Mutating a minibinder against an alphaproteobacterial response regulator

Target: MKVLVLEDDELLASLLAEELSEAGYEVLGPAETVAGAFGIIAQGQMPDLALVDIRLRYGSRGTEFVKEARERFDFPCIFVSAEASEAFLHRHLALGYIGKPYPPAHIVECVAMAEEMIEGRQPERIPEGFHLFA

Starting binder: SERERRIAARRALRRYRRAKRVLERRIRRFLESDFEDGEDREDALIRIELAAEWAEFYLARYRALQ

Folding the sequences together gives this model.
């Protein structure tokens, strides 16, 4: 499964990519900007899922990526957010969100849950730190 | 296998050391900063906390593999 990571924190992006790759996922990016994320797709690397940090550097918003991606493509998104209210405001665009700060182990579990949902299965449990949107 | 365990332990230790260096740098920058926006200060604190959680995660992984 191909997972696009849109995250501008270099440490986080690197460690997330390493953990997801060790779990058997193909990581696209990580991308630091909305333009970089769309550049990956334009080069023919279509994700099956995107992990999108809502708040990016210099006032940029990951919600801008997700709004456009949902209009143009079929892959689902999961938000990463420090604020539940901002994620909830855009709840119609994503499967849910992961709150910051988050335990590192929960990311892989969240992606595995999303994989099950994409394959048409019901996950048995919701990982701690993940907030599923109805 | 013992070789796989040793490789995983070295990887965990490298990741711990990288996260710890980043944590120390973010704390230093935070203490040196004059935040004009409370949101910018809160973002800096979250980045510090995230680096600390990842460092602790890899230290625990390293210890479990000993």
């Amino acid at each position: 499964m191909k997972v696009l990571v849109l995250e501008d924190d270099e440490l986080l992006a690197s460690l997330l990519a390493e953990e997801l790759s060790e779990a058997g996922y193909e990581v696209l990016g990580p991308a630091e900007t909305v333009a970089g994320a769309f550049g990956i797709i334009a080069q023919g690397q279509m994700p099956d899922l995107a992990l999108v940090d809502i708040r990016l550097r210099y006032g940029s918003r990951g919600t801008e990526f997700v709004k456009e991606a949902r209009e143009r493509f079929d892959f689902p998104c999961i938000f990463v957010s420090a604020e539940a209210s901002e994620a909830f405001l855009h709840r119609h665009l994503a499967l849910g969100y992961i709150g910051k700060p988050y335990p590192p182990a929960h990311i892989v579990e969240c992606v595995a849950m999303a994989e099950e949902m994409i394959e048409g299965r019901q996950p048995e449990r919701i990982p701690e730190g993940f907030h599923l949107f109805a | 296998s013992e070789r796989e365990r040793r490789i995983a332990a070295r990887r965990a230790l490298r990741r711990y050391r990288r996260a710890k260096r980043v944590l120390e740098r973010r704390i230093r920058r935070f203490l040196e900063s004059d935040f004009e926006d409370g949101e910018d200060r809160e973002d800096a604190l979250i980045r510090i906390e995230l680096a600390a959680e990842w460092a602790e995660f890899y230290l625990a992984r390293y210890r479990a593999l000993q």

The target is a response regulator from Alphaproteobacteria. Its site includes a helix bearing Leu11, Leu12 and Leu15 beside acidic Glu18, Glu19 and Glu22, loops carrying Asp8, Asp9, Arg55 and Arg57, and a proline-rich stretch from Lys100 to Pro104. The 66-residue binder meets it with two helices.

All structures and binding outcomes here are computed, and none has been checked by experiment. Each mutant is made from and compared with the working design, the best so far. Mutated residues belong to the binder, and the partners they touch belong to the target.

Q: Arg47, in the binder's second helix, forms a salt bridge with target Asp9 and lies near the like-charged Arg57. Which way does predicted affinity move with Arg47Trp?

A: Sharply downward. The binder can no longer be placed reliably on the target, so there are no new contacts to read. A bulky, uncharged ring probably suits this acidic loop poorly. Arg47 stays.

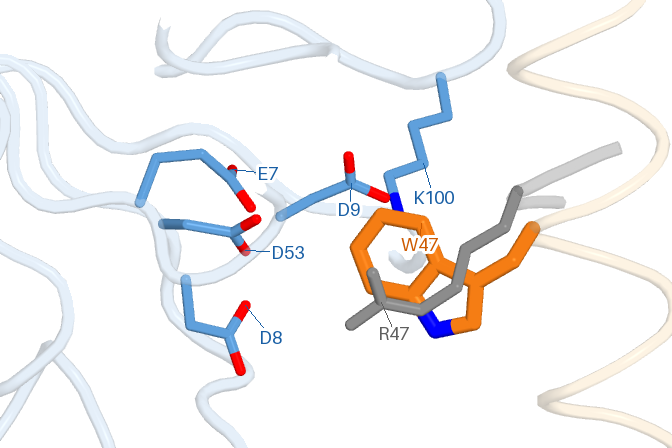
Arg47Trp near target Asp8, Asp9 and Lys100, with the old side chain gray, the new one orange and target residues blue. Each close-up shows one of several predicted models, with close polar atoms joined by dashes; the description keeps to bonds found in a majority of the models.

Q: Ile7, in the first helix, has no lasting partner, while Glu53, in the second, grazes target Pro101 through Pro104. How would you characterise the modelled binding of Ile7Arg + Glu53Thr?

A: Improved, and this becomes the working design. Arg7 also has no partner, and Thr53 brushes Pro101, Tyr102 and Pro103. Binder Trp54 gains a hydrogen bond to the Tyr102 backbone but loses touch with Glu19. A small, neutral residue may sit more comfortably against the prolines, though neither mutation is tested alone.

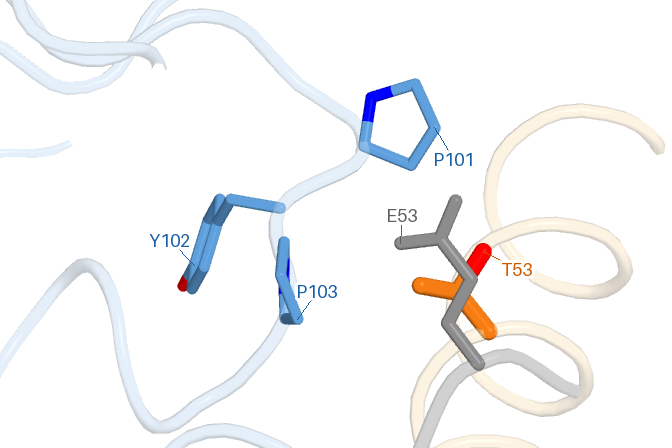
Glu53Thr beside target Pro101, Tyr102 and Pro103.

Q: Leu50, in the second helix, rests against target Leu12, Lys100 and Pro101. Should Leu50Gln be labelled a gain, a loss or neutral for predicted binding?

A: A gain, and it is carried forward. Gln50 keeps Leu12 and Pro101, trades Lys100 for Tyr102, and hydrogen-bonds to the Tyr102 backbone. Binder Ile46 also settles against Ala82 and Lys100. The longer, less branched side chain probably fits better here, and its amide may add to the benefit.

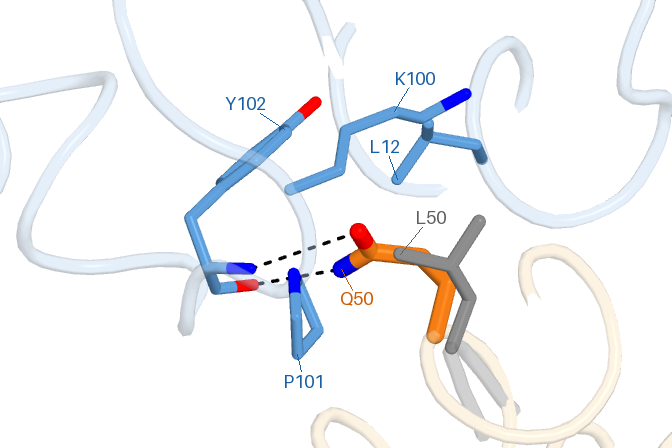
Leu50Gln among target Leu12, Lys100, Pro101 and Tyr102.

Q: Ile46, a turn earlier, now leans on target Ala82 and Lys100. Does the model give a gain, a loss or no change for Ile46Thr?

A: Essentially no change, so Ile46 stays. The smaller threonine keeps Lys100 and lets go of Ala82, which suggests that the Ala82 contact is worth little.

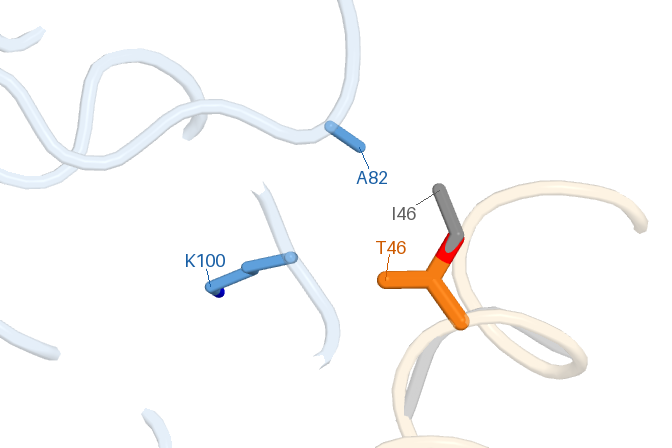
Ile46Thr with target Ala82 and Lys100.

Q: Glu49, in the second helix, lies against target Pro101. Could you check whether Glu49Gln makes a stronger predicted partner than the working design?

A: No, an equivalent one, and it is not kept. Gln49 touches Pro101 just as the glutamate does. Proline has no charge to pair with, so the contact probably depends only on the side chain's carbons.

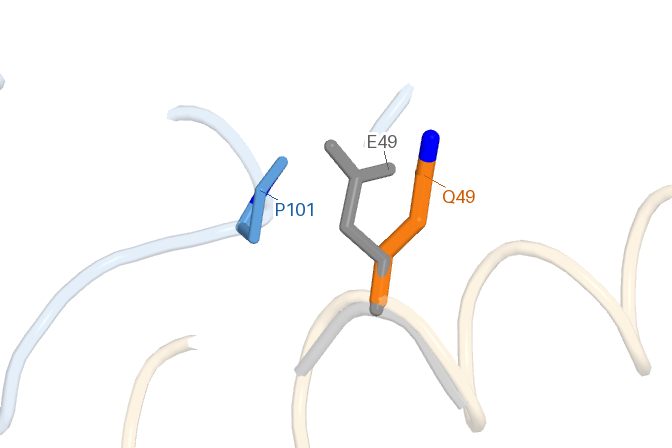
Glu49Gln against target Pro101.

Q: In the second helix, Glu39 lies along target Arg55 and forms a salt bridge with it, while Arg47 pairs with Asp9. Should we expect Glu39Arg + Arg47Leu to leave binding intact or change it?

A: The prediction is a change for the worse, and the pair is dropped. Arg39 puts a positive charge beside Arg55, and Leu47 only skims Asp9. Two salt bridges disappear together, so either mutation or both may be responsible.

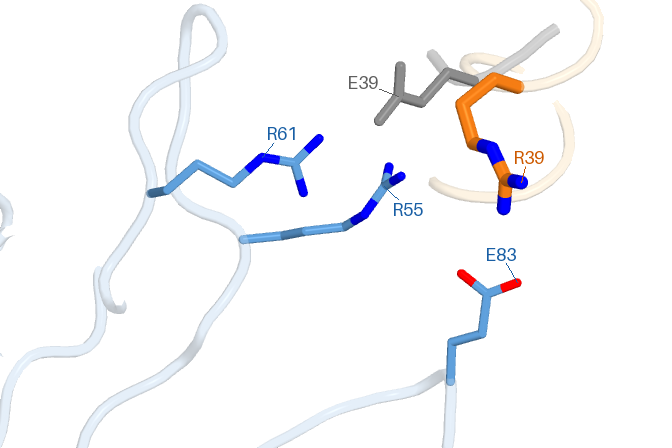
Glu39Arg near target Arg55, Arg61 and Glu83.

Q: Arg29, in the first helix, makes no regular contact with the target, and Glu49 touches Pro101. Where does computed affinity go with Arg29Asn + Glu49Gln?

A: It stays about where it is, and neither mutation is kept. Asn29 finds no partner either, and Gln49 again holds Pro101. Since Glu49Gln is neutral alone, position 29 appears to matter little.

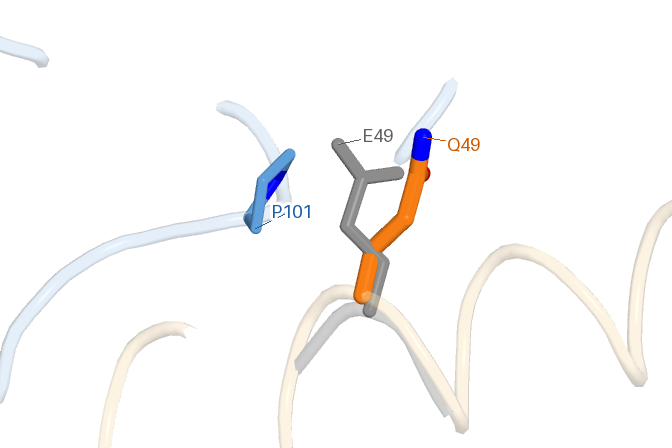
Glu49Gln beside target Pro101.

Q: Arg15, in the first helix, lies across target Leu15 and Glu18 and forms salt bridges with Glu18, Glu19 and Glu22. Glu49 touches Pro101. What is the predicted binding outcome of Arg15Pro + Glu49Pro?

A: Severely impaired binding, so both are discarded. Pro15 hardly reaches Leu15 and makes no salt bridges, and binder Arg11 loses its bridge to Glu22. Pro49 still meets Pro101. Proline lacks the backbone NH that a helix needs, so strain in either helix may compound the lost charge pairing.

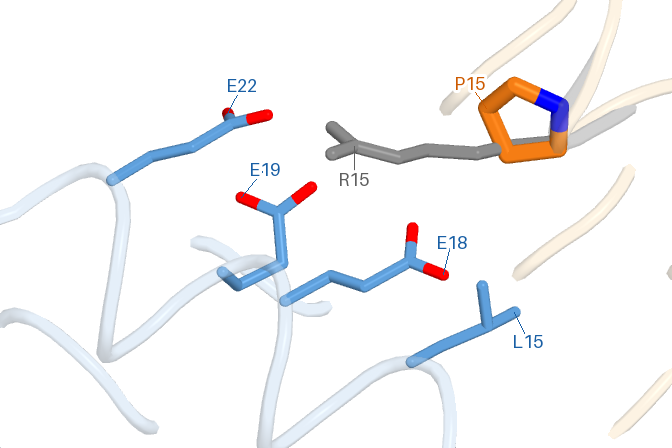
Arg15Pro facing target Leu15, Glu18, Glu19 and Glu22.

Q: Arg15 again starts out against target Leu15 and paired with the three glutamates. In the model, is Arg15Gln a gain, a loss or neutral?

A: A large loss, and Arg15 stays. Gln15 still touches Leu15 and hydrogen-bonds to Glu18, but the salt bridges are gone, and binder Ala19 slips off Leu11. Glutamine is comfortable in helices, so the likely cause is losing arginine's broad, charged tip from an acidic patch.

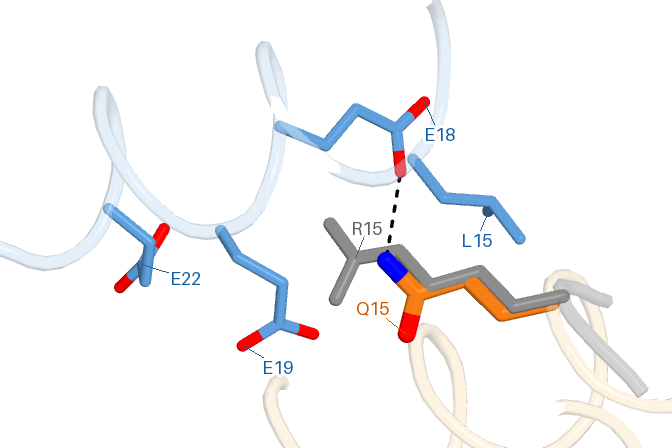
Arg15Gln facing target Leu15, Glu18, Glu19 and Glu22.

Q: Tyr58, in the second helix, covers target Leu15, Glu19 and Pro104 and hydrogen-bonds to Glu19. Is a gain, a loss or no change predicted for Tyr58Asp?

A: A heavy loss, so Tyr58 stays. Asp58 holds on to nothing, and the first helix gives up some packing against Leu11 and Glu18. Aspartate is probably too short to cover the nonpolar surface, and its charge is unlikely to be welcome near Glu19.

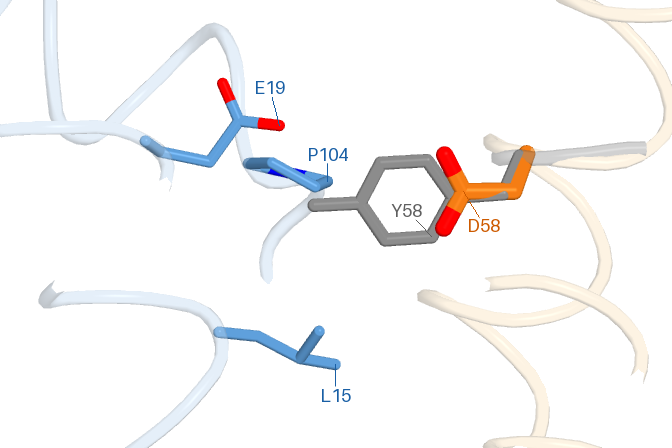
Tyr58Asp near target Leu15, Glu19 and Pro104.

Q: Arg47 still pairs with target Asp9, close to Arg57. Does Arg47Tyr give the target a stronger partner in the model?

A: No, a weaker one, and it is set aside. Tyr47 hydrogen-bonds to Asp8 and leans on Asp9, but binder Ala19 loses Leu11 and binder Ile46 loses Lys100. As with tryptophan, an uncharged ring seems a poor substitute for a flexible, positive side chain at this loop.

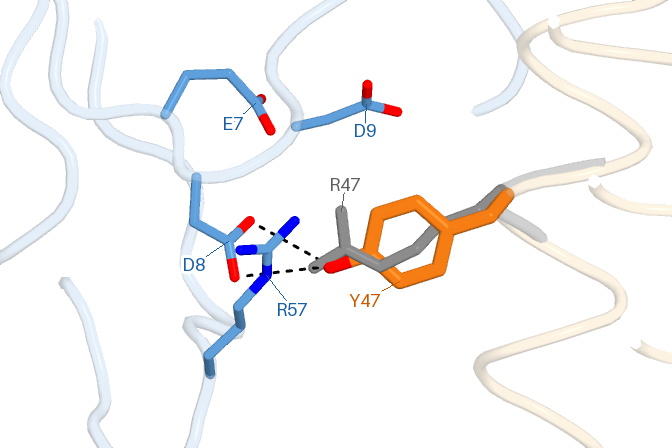
Arg47Tyr near target Asp8, Asp9 and Arg57.

Q: In the first helix, Arg11 forms a salt bridge with target Glu22, and Arg18 touches Leu11 and hydrogen-bonds to Ser14. In the second, Trp54 contacts Leu12, Leu15, Leu16 and Tyr102 through Pro104, with a hydrogen bond to the Tyr102 backbone. Will Arg11Met + Arg18Ile + Trp54Ala leave predicted binding intact or change it?

A: Change it for the better, and all three enter the working design. Met11 only brushes Glu18 and Glu22, Ile18 grazes Leu11, and Ala54 keeps just Pro104. Binder Thr53 closes on Tyr102, but Arg47 loses its bridge to Asp9. The contacts, mostly lost, do not explain the result. Removing the large ring may relieve crowding, but no single mutation can be credited.

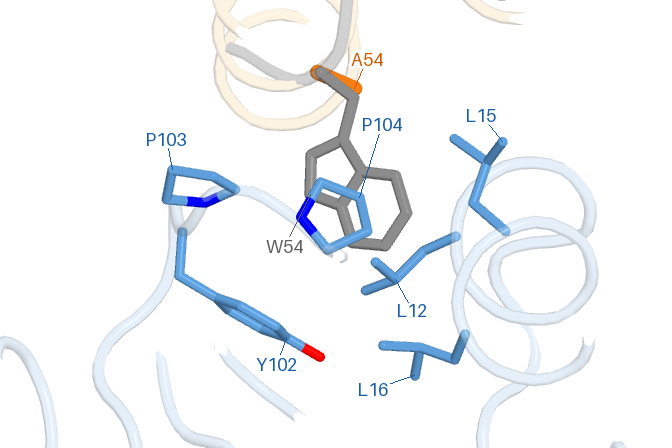
Trp54Ala among target Leu12, Leu15, Tyr102 and Pro104.

Q: Glu49 continues to rest on target Pro101. In which direction does Glu49Asn move modelled affinity?

A: Neither, so Glu49 stays. The shorter, neutral Asn49 still reaches Pro101. Together with the glutamine result, this suggests that neither charge nor exact length matters much here.

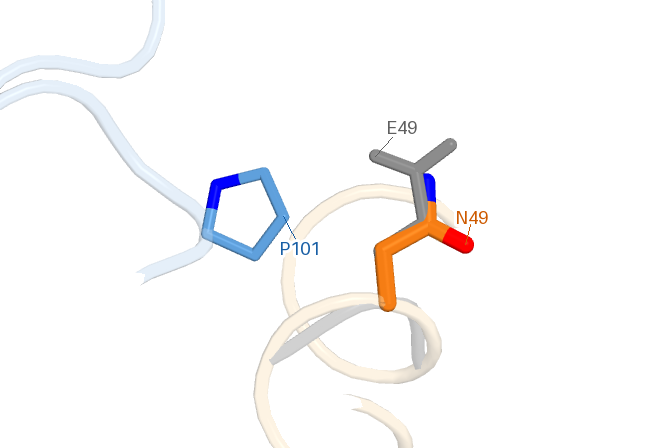
Glu49Asn against target Pro101.

Q: Asp43, in the second helix, forms a salt bridge with target Arg55. Gln50 touches Leu12 and Pro101 and hydrogen-bonds to the Tyr102 backbone. How does computed binding fare with Asp43Asn + Gln50Met?

A: It is about unchanged, and the pair is not adopted. Asn43 holds Arg55 by a hydrogen bond instead. Met50 gives up the backbone bond but nestles against Leu12, Lys100, Pro101 and Tyr102. Binder Arg47 gains a bridge to Glu10, while Tyr58 leaves Pro104. Extra packing may replace the lost polar contact, though the two mutations could also offset each other.

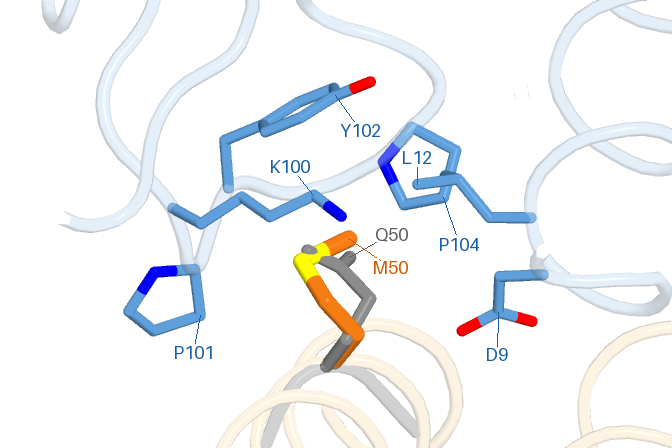
Gln50Met among target Leu12, Lys100, Pro101 and Tyr102.

Q: Val22, in the first helix, sits against target Leu11. Which label fits the prediction for Val22Phe: gain, loss or neutral?

A: Neutral, so Val22 stays. Phe22 keeps Leu11 and extends to Glu10. There seems to be room for a ring, but laying it against a charged residue apparently adds little.

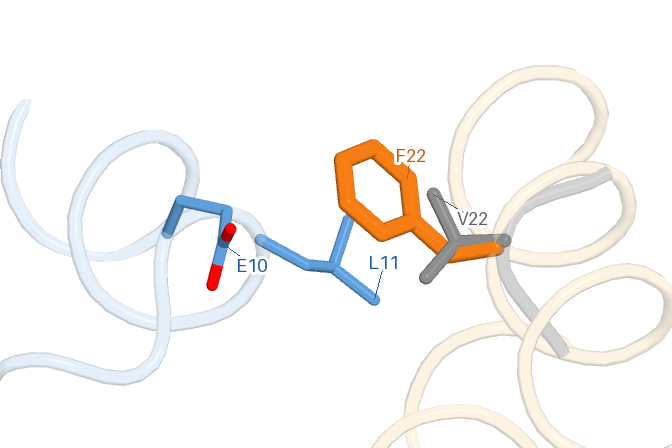
Val22Phe beside target Glu10 and Leu11.

Q: Arg15 touches target Leu15 and bridges Glu18, Glu19 and Glu22. In the second helix, Ala51 just reaches Leu11, and Arg61 pairs with Glu19. Is the modelled result of Arg15Lys + Ala51Tyr + Arg61Ser a gain, a loss or no change?

A: A large loss, and none is kept. Lys15 retains the packing and the bridges to Glu19 and Glu22, but not the bridge to Glu18. Tyr51 presses against Asp9 and Leu12, hydrogen-bonding to the former and to the latter's backbone, while Ser61 has no partner. Lysine may span the acidic patch less well, or the new ring may wedge the binder off Leu11, which binder Ala19 no longer touches. This mutant cannot separate the causes.

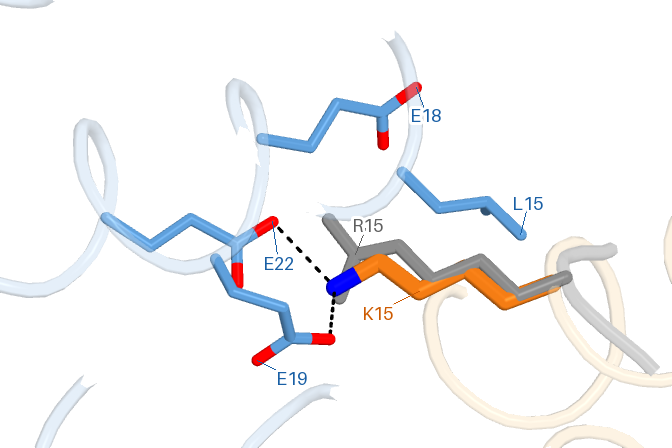
Arg15Lys facing target Leu15, Glu18, Glu19 and Glu22.

Q: Binder Arg61 forms a salt bridge with target Glu19. Is Arg61Leu expected to be a stronger partner than the working design?

A: No, a comparable one, so Arg61 stays. Leu61 makes no lasting contact, yet the prediction holds. The bridge seems dispensable, which hints that the previous mutant suffers mainly at position 15 or 51.

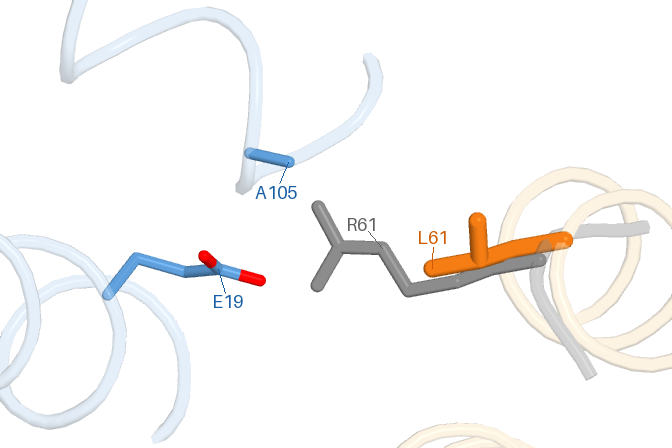
Arg61Leu near target Glu19 and Ala105.

The best design overall carries Ile7Arg + Arg11Met + Arg18Ile + Leu50Gln + Glu53Thr + Trp54Ala. It is predicted to bind far better than the starting binder, with a confidently modelled interface.

Final binder: SERERRRAARMALRRYRIAKRVLERRIRRFLESDFEDGEDREDALIRIEQAATAAEFYLARYRALQ

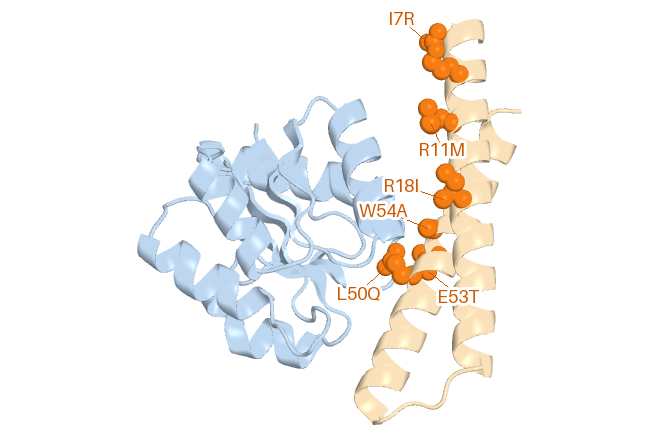
The whole final complex, with the target pale blue, the binder pale orange and side chains that differ from the start as orange spheres.

For this target, the predictions favor two anchors on the binder: Arg15, spanning the target's three glutamates, and Tyr58, covering Leu15 and Pro104 while bonding to Glu19. Along the target's proline-rich stretch they favor a long, flexible residue at binder position 50, with glutamine best supported. Small residues at 53 and 54 also suit, although each arrives with other mutations. Arginine is preferred at 47, even though its Asp9 bridge is absent from the final model, and Glu39 is probably worth keeping opposite target Arg55.

Binder positions 22, 29, 46, 49 and 61 tolerate the conservative or outlying swaps described, without predicted benefit. The predictions argue against aromatic rings at 47, loss of charge at 15, aspartate at 58 and proline within the helices, and they give no reason to add bulk merely to make more contacts.